Binding the sheet face of a polyketide cyclase

A beta sheet poses an awkward chemical problem: it mixes oily side chains, which favor burial, with charged and polar groups that need partners once water is displaced. Here a 78-residue minibinder meets such a surface, bordered by a loop and helical residues, on a polyketide cyclase from Actinomycetes. All structures and binding outcomes below are predicted by computer, and none is measured.

Target sequence: MPEAFASAVIPARVTTVWRVVRDFGGLAAWQPAVADCVLAGAEAPDRVGCVRTLSMADGETVVESLLALDDRTRSLTYGIVSSPYPVRSYQATMWVLPLTATDETFVGWSVNFDCDRAHTDELTKTFRTDVFAAGLRGLADHCHTP

Starting binder: GKKKYYLARVYFPKKNEIRHEVIMKKDGEFKVLASMKPDQDLDDQEVDEKIKKKIKKFLKEYLGEEDVDIKVIAELIN

Predicted structure:
């Protein structure tokens, strides 16, 4: 099963970074690929099964569901409900770890996905660079300590 | 001082264990900030060969174990 991964060190405390990451409906505030993010219904944004609809900067629509959120381990897992990507499945995780020596935060962002073999290299690069790495730059910009 | 961060994978053959090490470079010096079990198996990203060699040397000294296999796998976004 193909995988993609990016990571960053963000100059902000873990509680600050986790508060931003765990806000499932707040993706558009920091992810440059996303122009708008709307939650379905009146459900709490931290409940498993919560659905977000993303209006992408390129005009496409992506719908994602929250699969897991754990405040103890500071991890969040989500999957694609609907997207323009030629994937059969997509399950991604973000997690954050405190770097106590510097009072900064390590952020990891990974995905396991399934697709036709012809798409593997292209999709891996797209997720790693255009989605994850670019998103982590946006997250760092959003979280910088005032 | 400009900070740069790197991720290294270390294999400990006696323990049959793999760990990820988060390394900071600042003012020409290195420091280990975190050691964690890897969540996923990752392809290597491009990292400057000179910096890879320096990090490997640093980690061998830091870890003190003679029989470790060290691979610098990423420069982290900052």
């Amino acid at each position: 099963m193909p995988e993609a991964f990016a990571s960053a060190v963000i100059p902000a405390r873990v509680t600050t970074v986790w508060r931003v990451v765990r806000d499932f409906g707040g993706l558009a505030a920091w992810q440059p690929a996303v122009a708008d993010c709307v939650l379905a219904g009146a459900e709490a944004p931290d409940r498993v099964g919560c659905v977000r609809t993303l209006s992408m900067a390129d005009g496409e629509t992506v719908v994602e569901s929250l699969l897991a959120l754990d405040d103890r381990t500071r991890s969040l897992t989500y999957g694609i409900v609907s997207s323009p990507y030629p994937v059969r499945s997509y399950q991604a995780t973000m997690w954050v770890l405190p770097l106590t020596a510097t009072d900064e935060t390590f952020v990891g962002w990974s995905v396991n996905f399934d697709c036709d073999r012809a798409h593997t290299d292209e999709l891996t690069k797209t997720f790693r660079t255009d989605v994850f790495a670019a998103g982590l730059r946006g997250l760092a910009d959003h979280c910088h300590t005032p | 001082g400009k900070k740069k961060y790197y991720l290294a994978r270390v294999y400990f053959p006696k323990k049959n264990e793999i760990r990820h090490e988060v390394i900071m470079k600042k003012d020409g010096e290195f420091k280990v900030l975190a050691s964690m079990k890897p969540d996923q198996d990752l392809d290597d990203q491009e990292v400057d060969e000179k910096i890879k060699k320096k990090i490997k040397k640093f980690l061998k000294e830091y870890l003190g174990e003679e029989d470790v296999d060290i691979k610098v796998i990423a420069e982290l976004i900052n």

Each mutant is made from, and compared with, the best design so far, called the baseline. Edits always refer to the binder.

Would p.Asn78Arg strengthen how the binder grips the target?

Prediction: No, it weakens the grip. Asn78, at the binder's tip, only grazes target Val9, and with arginine the complex cannot be modelled reliably. So faint a contact does little to explain the loss.

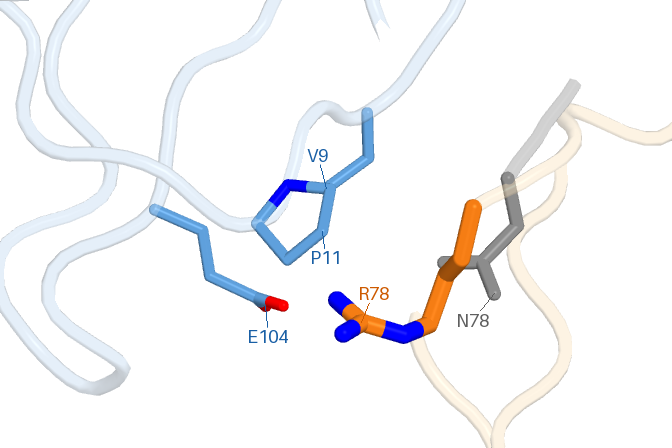
The p.Asn78Arg edit laid onto the baseline pose, with the old side chain gray, the new one orange, and target Val9, Pro11 and Glu104 blue. These views use one predicted model apiece and draw its polar contacts as dashes; the text goes by what most predictions agree on, which may be fewer bonds.

Does p.Val22Phe confer improved recognition of the target?

Prediction: No, recognition worsens. Val22, in the binder's second strand, rests against target Phe106, whereas the mutant finds no dependable binding position. The ring may be too large for the space that valine fills.

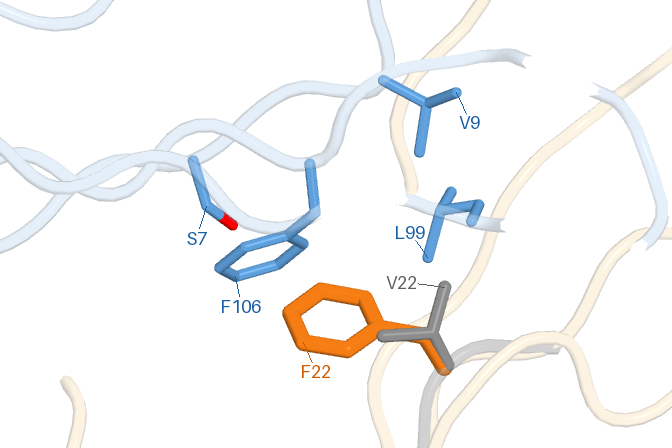
The p.Val22Phe edit laid onto the baseline pose, near target Ser7, Val9, Leu99 and Phe106.

Is p.Lys31Arg a help, a hindrance, or neither for binding?

Prediction: Neither, really. Lys31, in the binder's third strand, brushes target Ala101, and arginine brushes both Ala101 and Thr102. The charge is conserved and the contact remains marginal. The baseline keeps lysine.

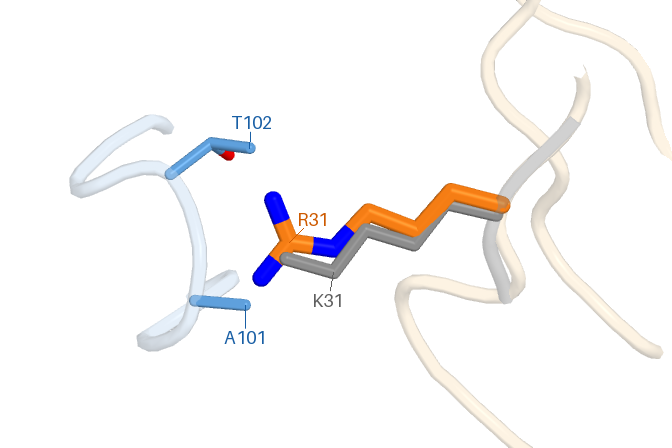
The p.Lys31Arg edit beside target Ala101 and Thr102.

What does p.Leu76Tyr do to binding?

Prediction: It impairs binding. Leu76, in the binder's tail, nestles against target Ser7, Ala8 and Phe106. With tyrosine the binder's placement becomes uncertain, perhaps because a long, rigid ring fits poorly so close to the target strand.

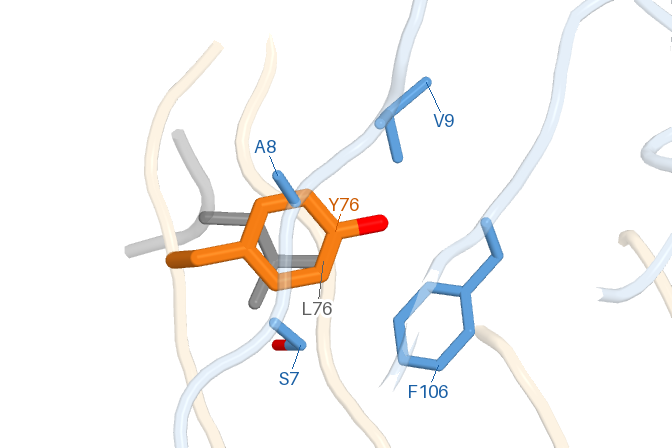
The p.Leu76Tyr edit with target Ser7, Ala8, Val9 and Phe106.

Would p.Met36Tyr tighten the binder's hold?

Prediction: Yes, it strengthens binding greatly. Met36, in the binder's third strand, lies against target Leu97 and Phe106. Tyrosine keeps both partners and also reaches Trp95, so its broad ring plausibly covers this largely aromatic patch better than a thin, flexible chain does. Tyr36 joins the baseline.

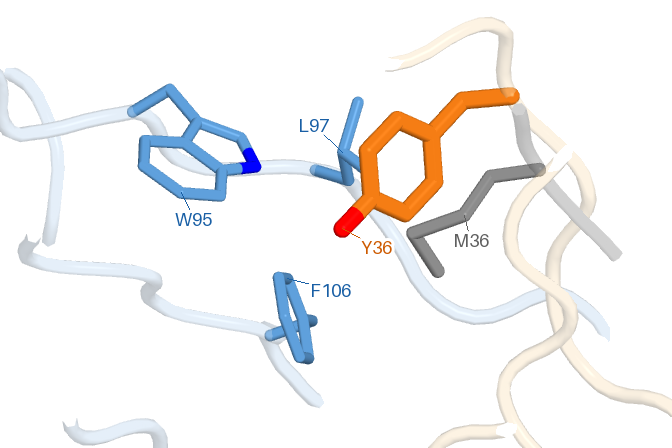
The p.Met36Tyr edit with target Trp95, Leu97 and Phe106.

Does p.Leu7Ile improve recognition of the target?

Prediction: No, recognition worsens sharply. Leu7, in the binder's first strand, touches target Phe106, but its isomer yields no trustworthy complex. Isoleucine is just as large and similarly oily, which suggests that branching next to the backbone is the trouble.

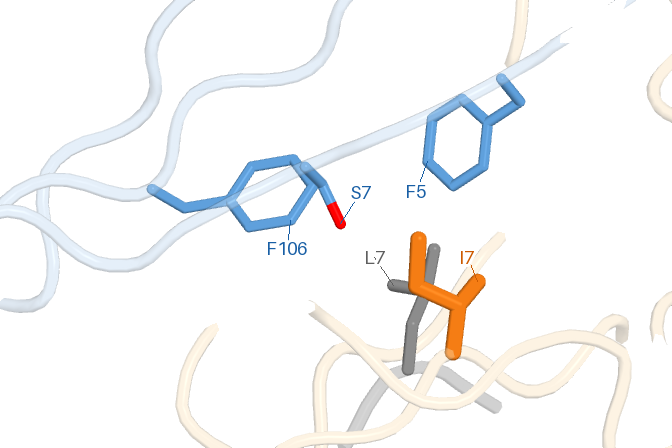
The p.Leu7Ile edit near target Phe5, Ser7 and Phe106.

What is your verdict on p.Glu65Asp: help, hindrance, or neither?

Prediction: A help. The edit shortens an acidic side chain in a binder loop by one carbon. Neither version makes lasting contact with the target, so the contacts do not explain the gain. Asp65 is carried forward alongside Tyr36.

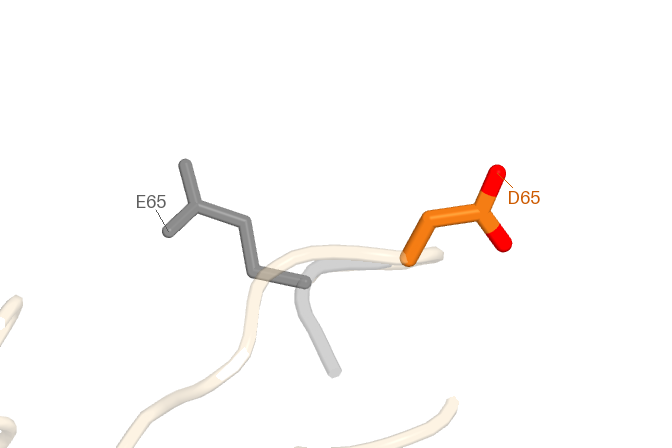
The p.Glu65Asp edit, with no target residue close enough to draw.

How does p.Tyr36Phe affect binding?

Prediction: It impairs binding severely. Without its hydroxyl, the ring still meets target Leu97 and Phe106, but other contacts shift. Binder Leu7 leaves target Phe106, Val22 leaves target Leu99, and Asp43 loses its backbone hydrogen bond to target Glu3, while binder Asp43 and Gln45 pick up target Arg128. The hydroxyl may help seat the whole binder, though the ring's own contacts do not show how.

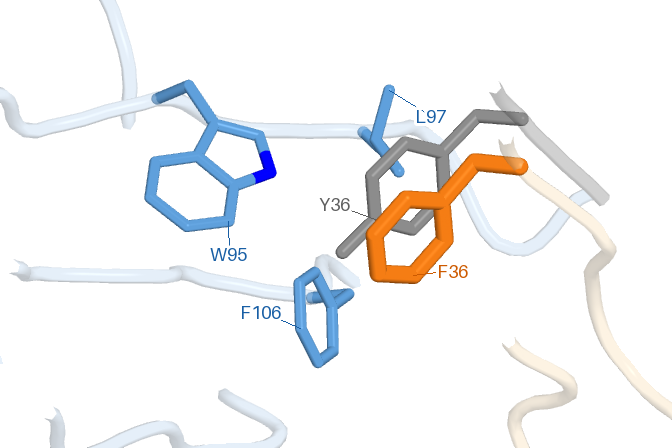
The p.Tyr36Phe edit with target Trp95, Leu97 and Phe106.

Would p.Met24Tyr give the binder a firmer grip?

Prediction: No, it weakens the grip greatly. Met24, in the binder's second strand, leans on Thr102 in a target loop, and the mutant cannot be placed with confidence. Flexible methionine may follow the loop's contour where a stiff ring cannot.

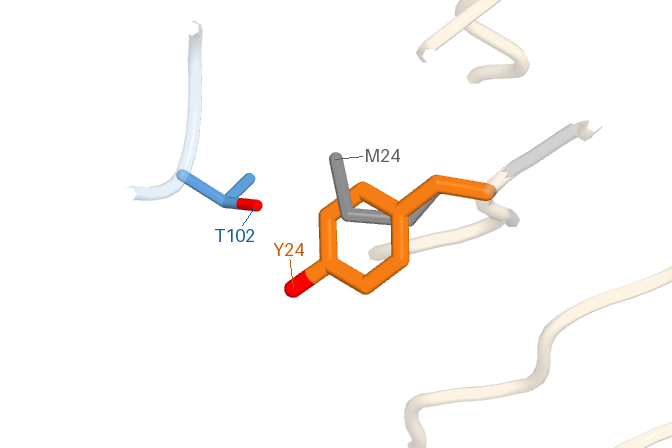
The p.Met24Tyr edit laid onto the baseline pose, beside target Thr102.

Does p.Tyr5Ile confer better recognition?

Prediction: No, recognition is far worse. Tyr5, in the binder's first strand, covers target Val9 and hydrogen-bonds to target Glu104. Isoleucine keeps only the oily contact, and binder Leu33 and Asp43 lose hold of target Thr102 and Glu3, respectively. Gains elsewhere, including a salt bridge from binder Lys3 to Glu104, apparently cannot compensate.

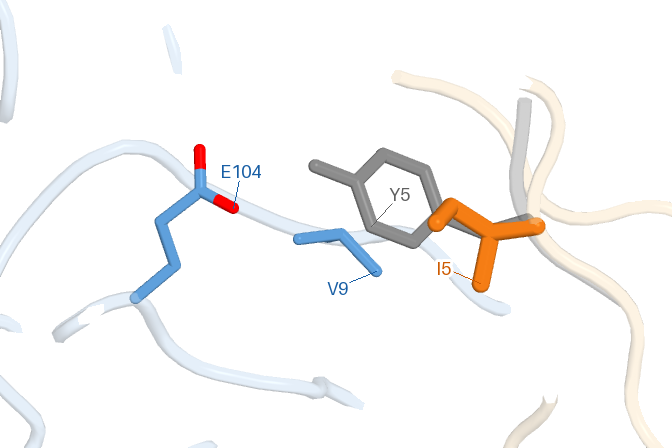
The p.Tyr5Ile edit with target Val9 and Glu104.

Would you call p.Gln45Ile a help, a hindrance, or neither?

Prediction: A major hindrance. Gln45 reaches from a binder loop to hydrogen-bond with the backbone of target Phe5. Isoleucine's side chain cannot make that bond, which may be part of why no convincing bound arrangement emerges.

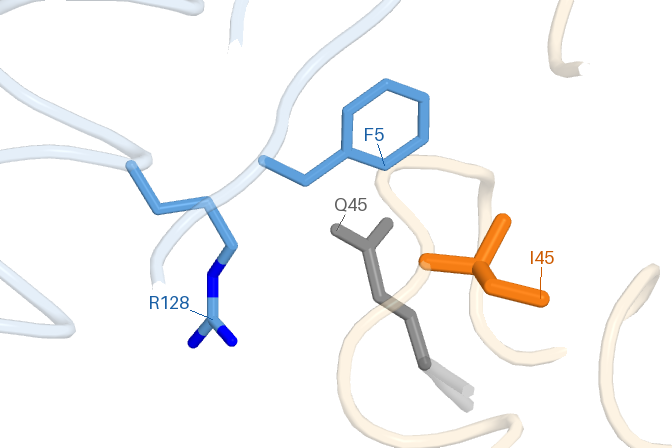
The p.Gln45Ile edit laid onto the baseline pose, near target Phe5 and Arg128.

What happens to binding with p.Leu7Glu?

Prediction: Binding is essentially unchanged. Binder Leu7 contacts target Phe5 and Phe106 in this baseline; glutamate keeps Phe106 and adds a hydrogen bond to target Ser7. Like leucine, and unlike isoleucine, it is unbranched next to the backbone, so shape may matter more here than oiliness. Leucine stays.

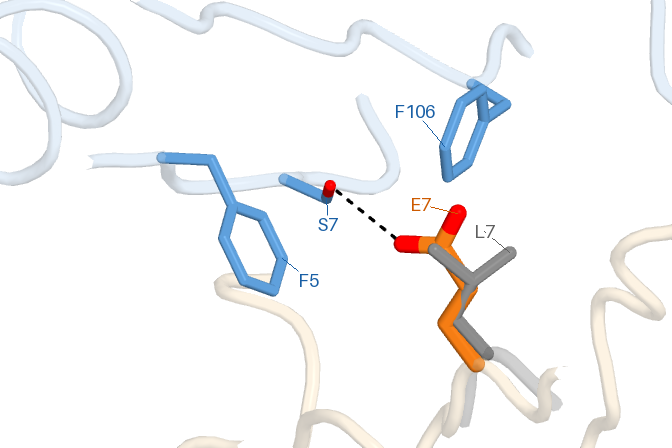
The p.Leu7Glu edit with target Phe5, Ser7 and Phe106.

Would p.Leu33Met strengthen the grip on the target?

Prediction: No, binding stays roughly where it is. Leu33, in the binder's third strand, sits against target Leu99 and Thr102. Methionine retains Leu99 and trades Thr102 for backbone hydrogen bonding with target Thr100, seemingly an even exchange. The baseline is unchanged.

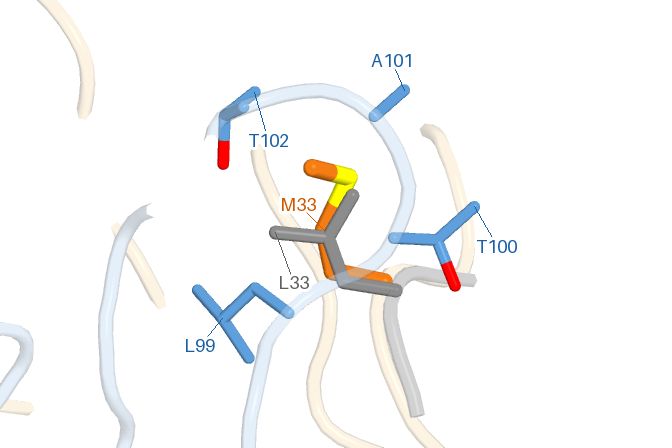
The p.Leu33Met edit with target Leu99, Thr100, Ala101 and Thr102.

Is the target better recognized with p.Tyr5Met?

Prediction: No, recognition worsens greatly. Methionine preserves contact with target Val9 but loses the hydrogen bond to target Glu104, which again pairs with binder Lys3. Branched and unbranched oily replacements both fall short, pointing to a need for tyrosine's hydroxyl, its ring, or both.

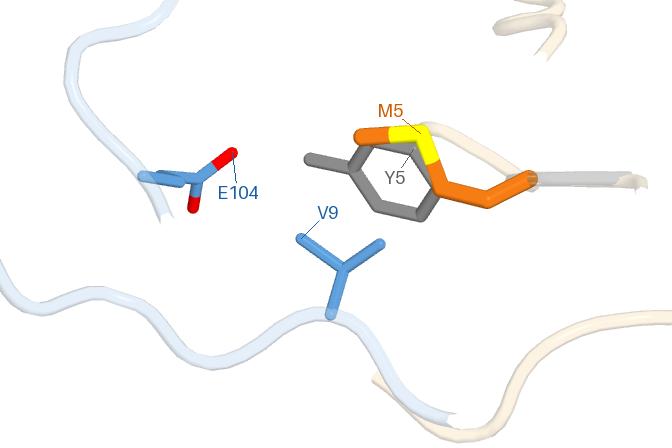
The p.Tyr5Met edit with target Val9 and Glu104.

Does p.Gln45Ala help binding, hinder it, or neither?

Prediction: It hinders binding. Alanine gives up the bond to the backbone of target Phe5 and makes no persistent contact, while nearby binder Asp43 parts from target Glu3. The penalty is milder than with isoleucine, possibly because alanine removes the amide without adding awkward bulk.

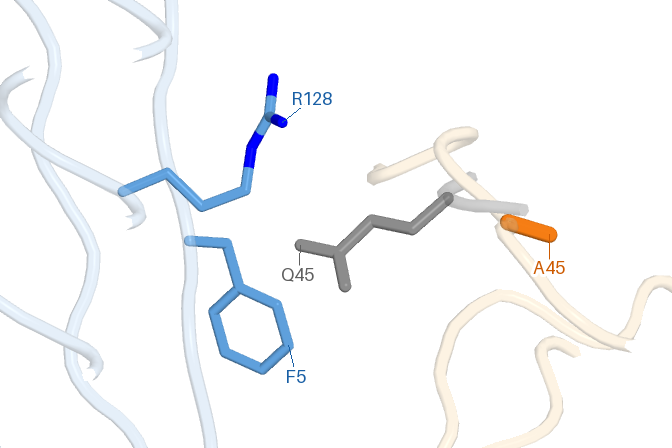
The p.Gln45Ala edit near target Phe5 and Arg128.

What effect does p.Leu76Asn have on binding?

Prediction: It impairs binding badly. Asparagine stays against target Ser7 and Ala8, even hydrogen-bonding to Ser7, but loses Phe106. Binder Met24 and Leu33 also slip off target Thr102. New hydrogen bonds, here and elsewhere, seem a poor substitute for the lost nonpolar packing.

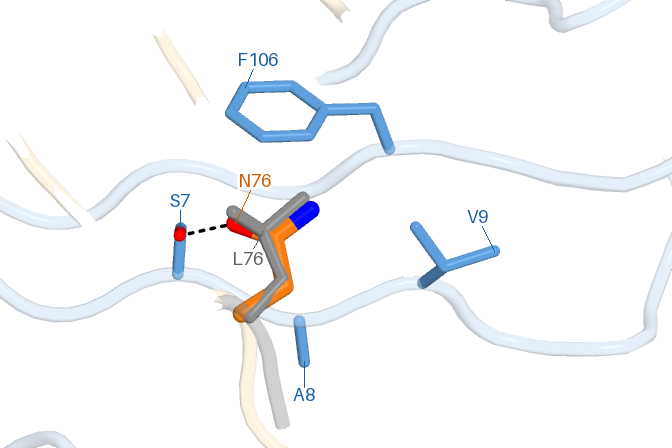
The p.Leu76Asn edit with target Ser7, Ala8, Val9 and Phe106.

Would p.Leu7Pro make the binder hold on more tightly?

Prediction: No, the hold is far weaker. Leucine lies against target Phe5 and Phe106, whereas proline leaves the binding geometry unresolved. Proline restricts the backbone and lacks an amide hydrogen, so it probably distorts the binder's first strand.

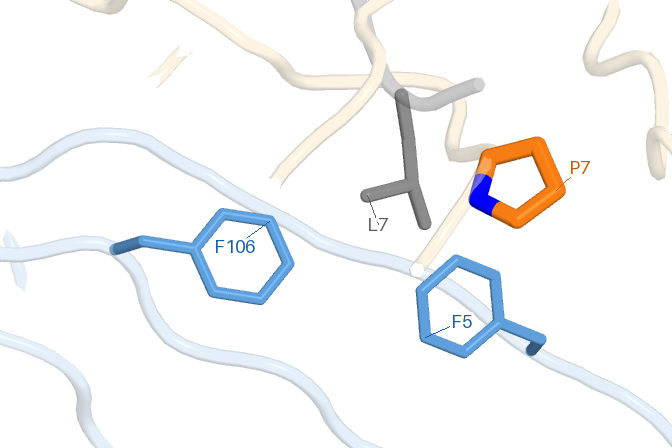
The p.Leu7Pro edit near target Phe5 and Phe106.

Does p.Leu76Ile lead to better recognition?

Prediction: Yes, recognition improves. Isoleucine touches the same target residues, Ser7, Ala8 and Phe106, while binder Ile77 loses contact with target Leu136, so the contacts alone do not explain the gain. Isoleucine's preference for an extended backbone may help the tail lie along the target strand. Ile76 enters the baseline.

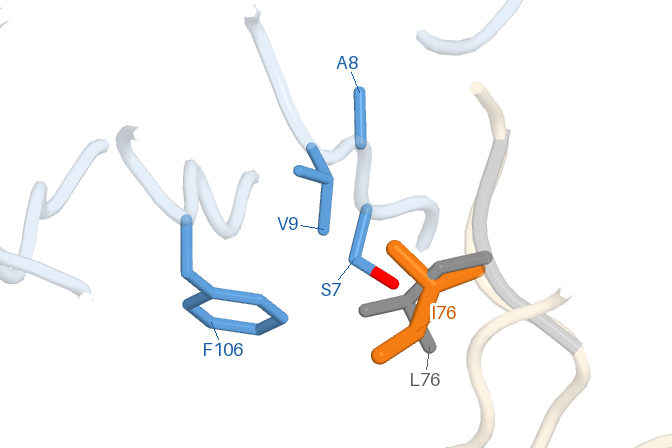
The p.Leu76Ile edit with target Ser7, Ala8, Val9 and Phe106.

How would you judge p.Leu42Ile: help, hindrance, or neither?

Prediction: Neither, really. Leu42, in a binder loop, contacts target Glu3 and Phe5. Isoleucine keeps only Phe5, and binder Gln40 gains a hydrogen bond to target Ser110. Either isomer appears to cover the ring adequately, and leucine is retained.

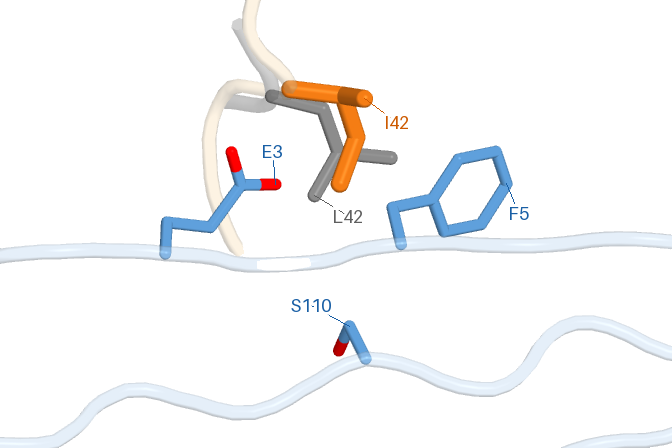
The p.Leu42Ile edit with target Glu3, Phe5 and Ser110.

The best design overall carries p.Met36Tyr/p.Glu65Asp/p.Leu76Ile. Its interface is modelled with confidence, and it is predicted to bind far better than the starting binder.

Final binder: GKKKYYLARVYFPKKNEIRHEVIMKKDGEFKVLASYKPDQDLDDQEVDEKIKKKIKKFLKEYLGDEDVDIKVIAEIIN

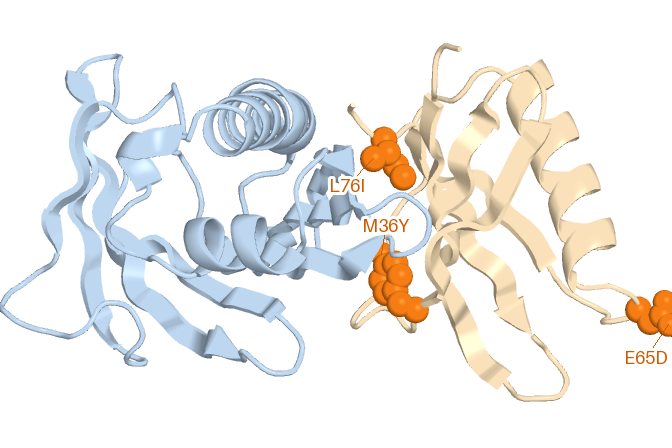
The whole final complex, with the target pale blue, the binder pale orange, and the side chains changed by p.Met36Tyr/p.Glu65Asp/p.Leu76Ile as orange spheres.

The predictions favor a binder that closely covers the oily patch around target Phe106. Binder position 36 does best with tyrosine, which also reaches target Trp95 and Leu97. Position 76 prefers a medium aliphatic side chain, especially isoleucine, and position 22 suits compact valine. Position 7 accepts leucine or glutamate, both unbranched next to the backbone. Beside this core, binder Met24 and either leucine or methionine at 33 meet the target between Leu99 and Thr102.

The favored interface surrounds that patch with hydrogen bonds: binder Tyr5 to target Glu104, binder Gln45 to the backbone of target Phe5, and the backbone of binder Ile77 to that of target Ser7 and Val9. Aspartate is preferred at binder position 65, for no evident interface reason. The predictions argue against bulky rings at 22, 24 and 76, asparagine at 76, isoleucine or proline at 7, arginine at 78, and nonpolar replacements for Tyr5, Tyr36 or Gln45.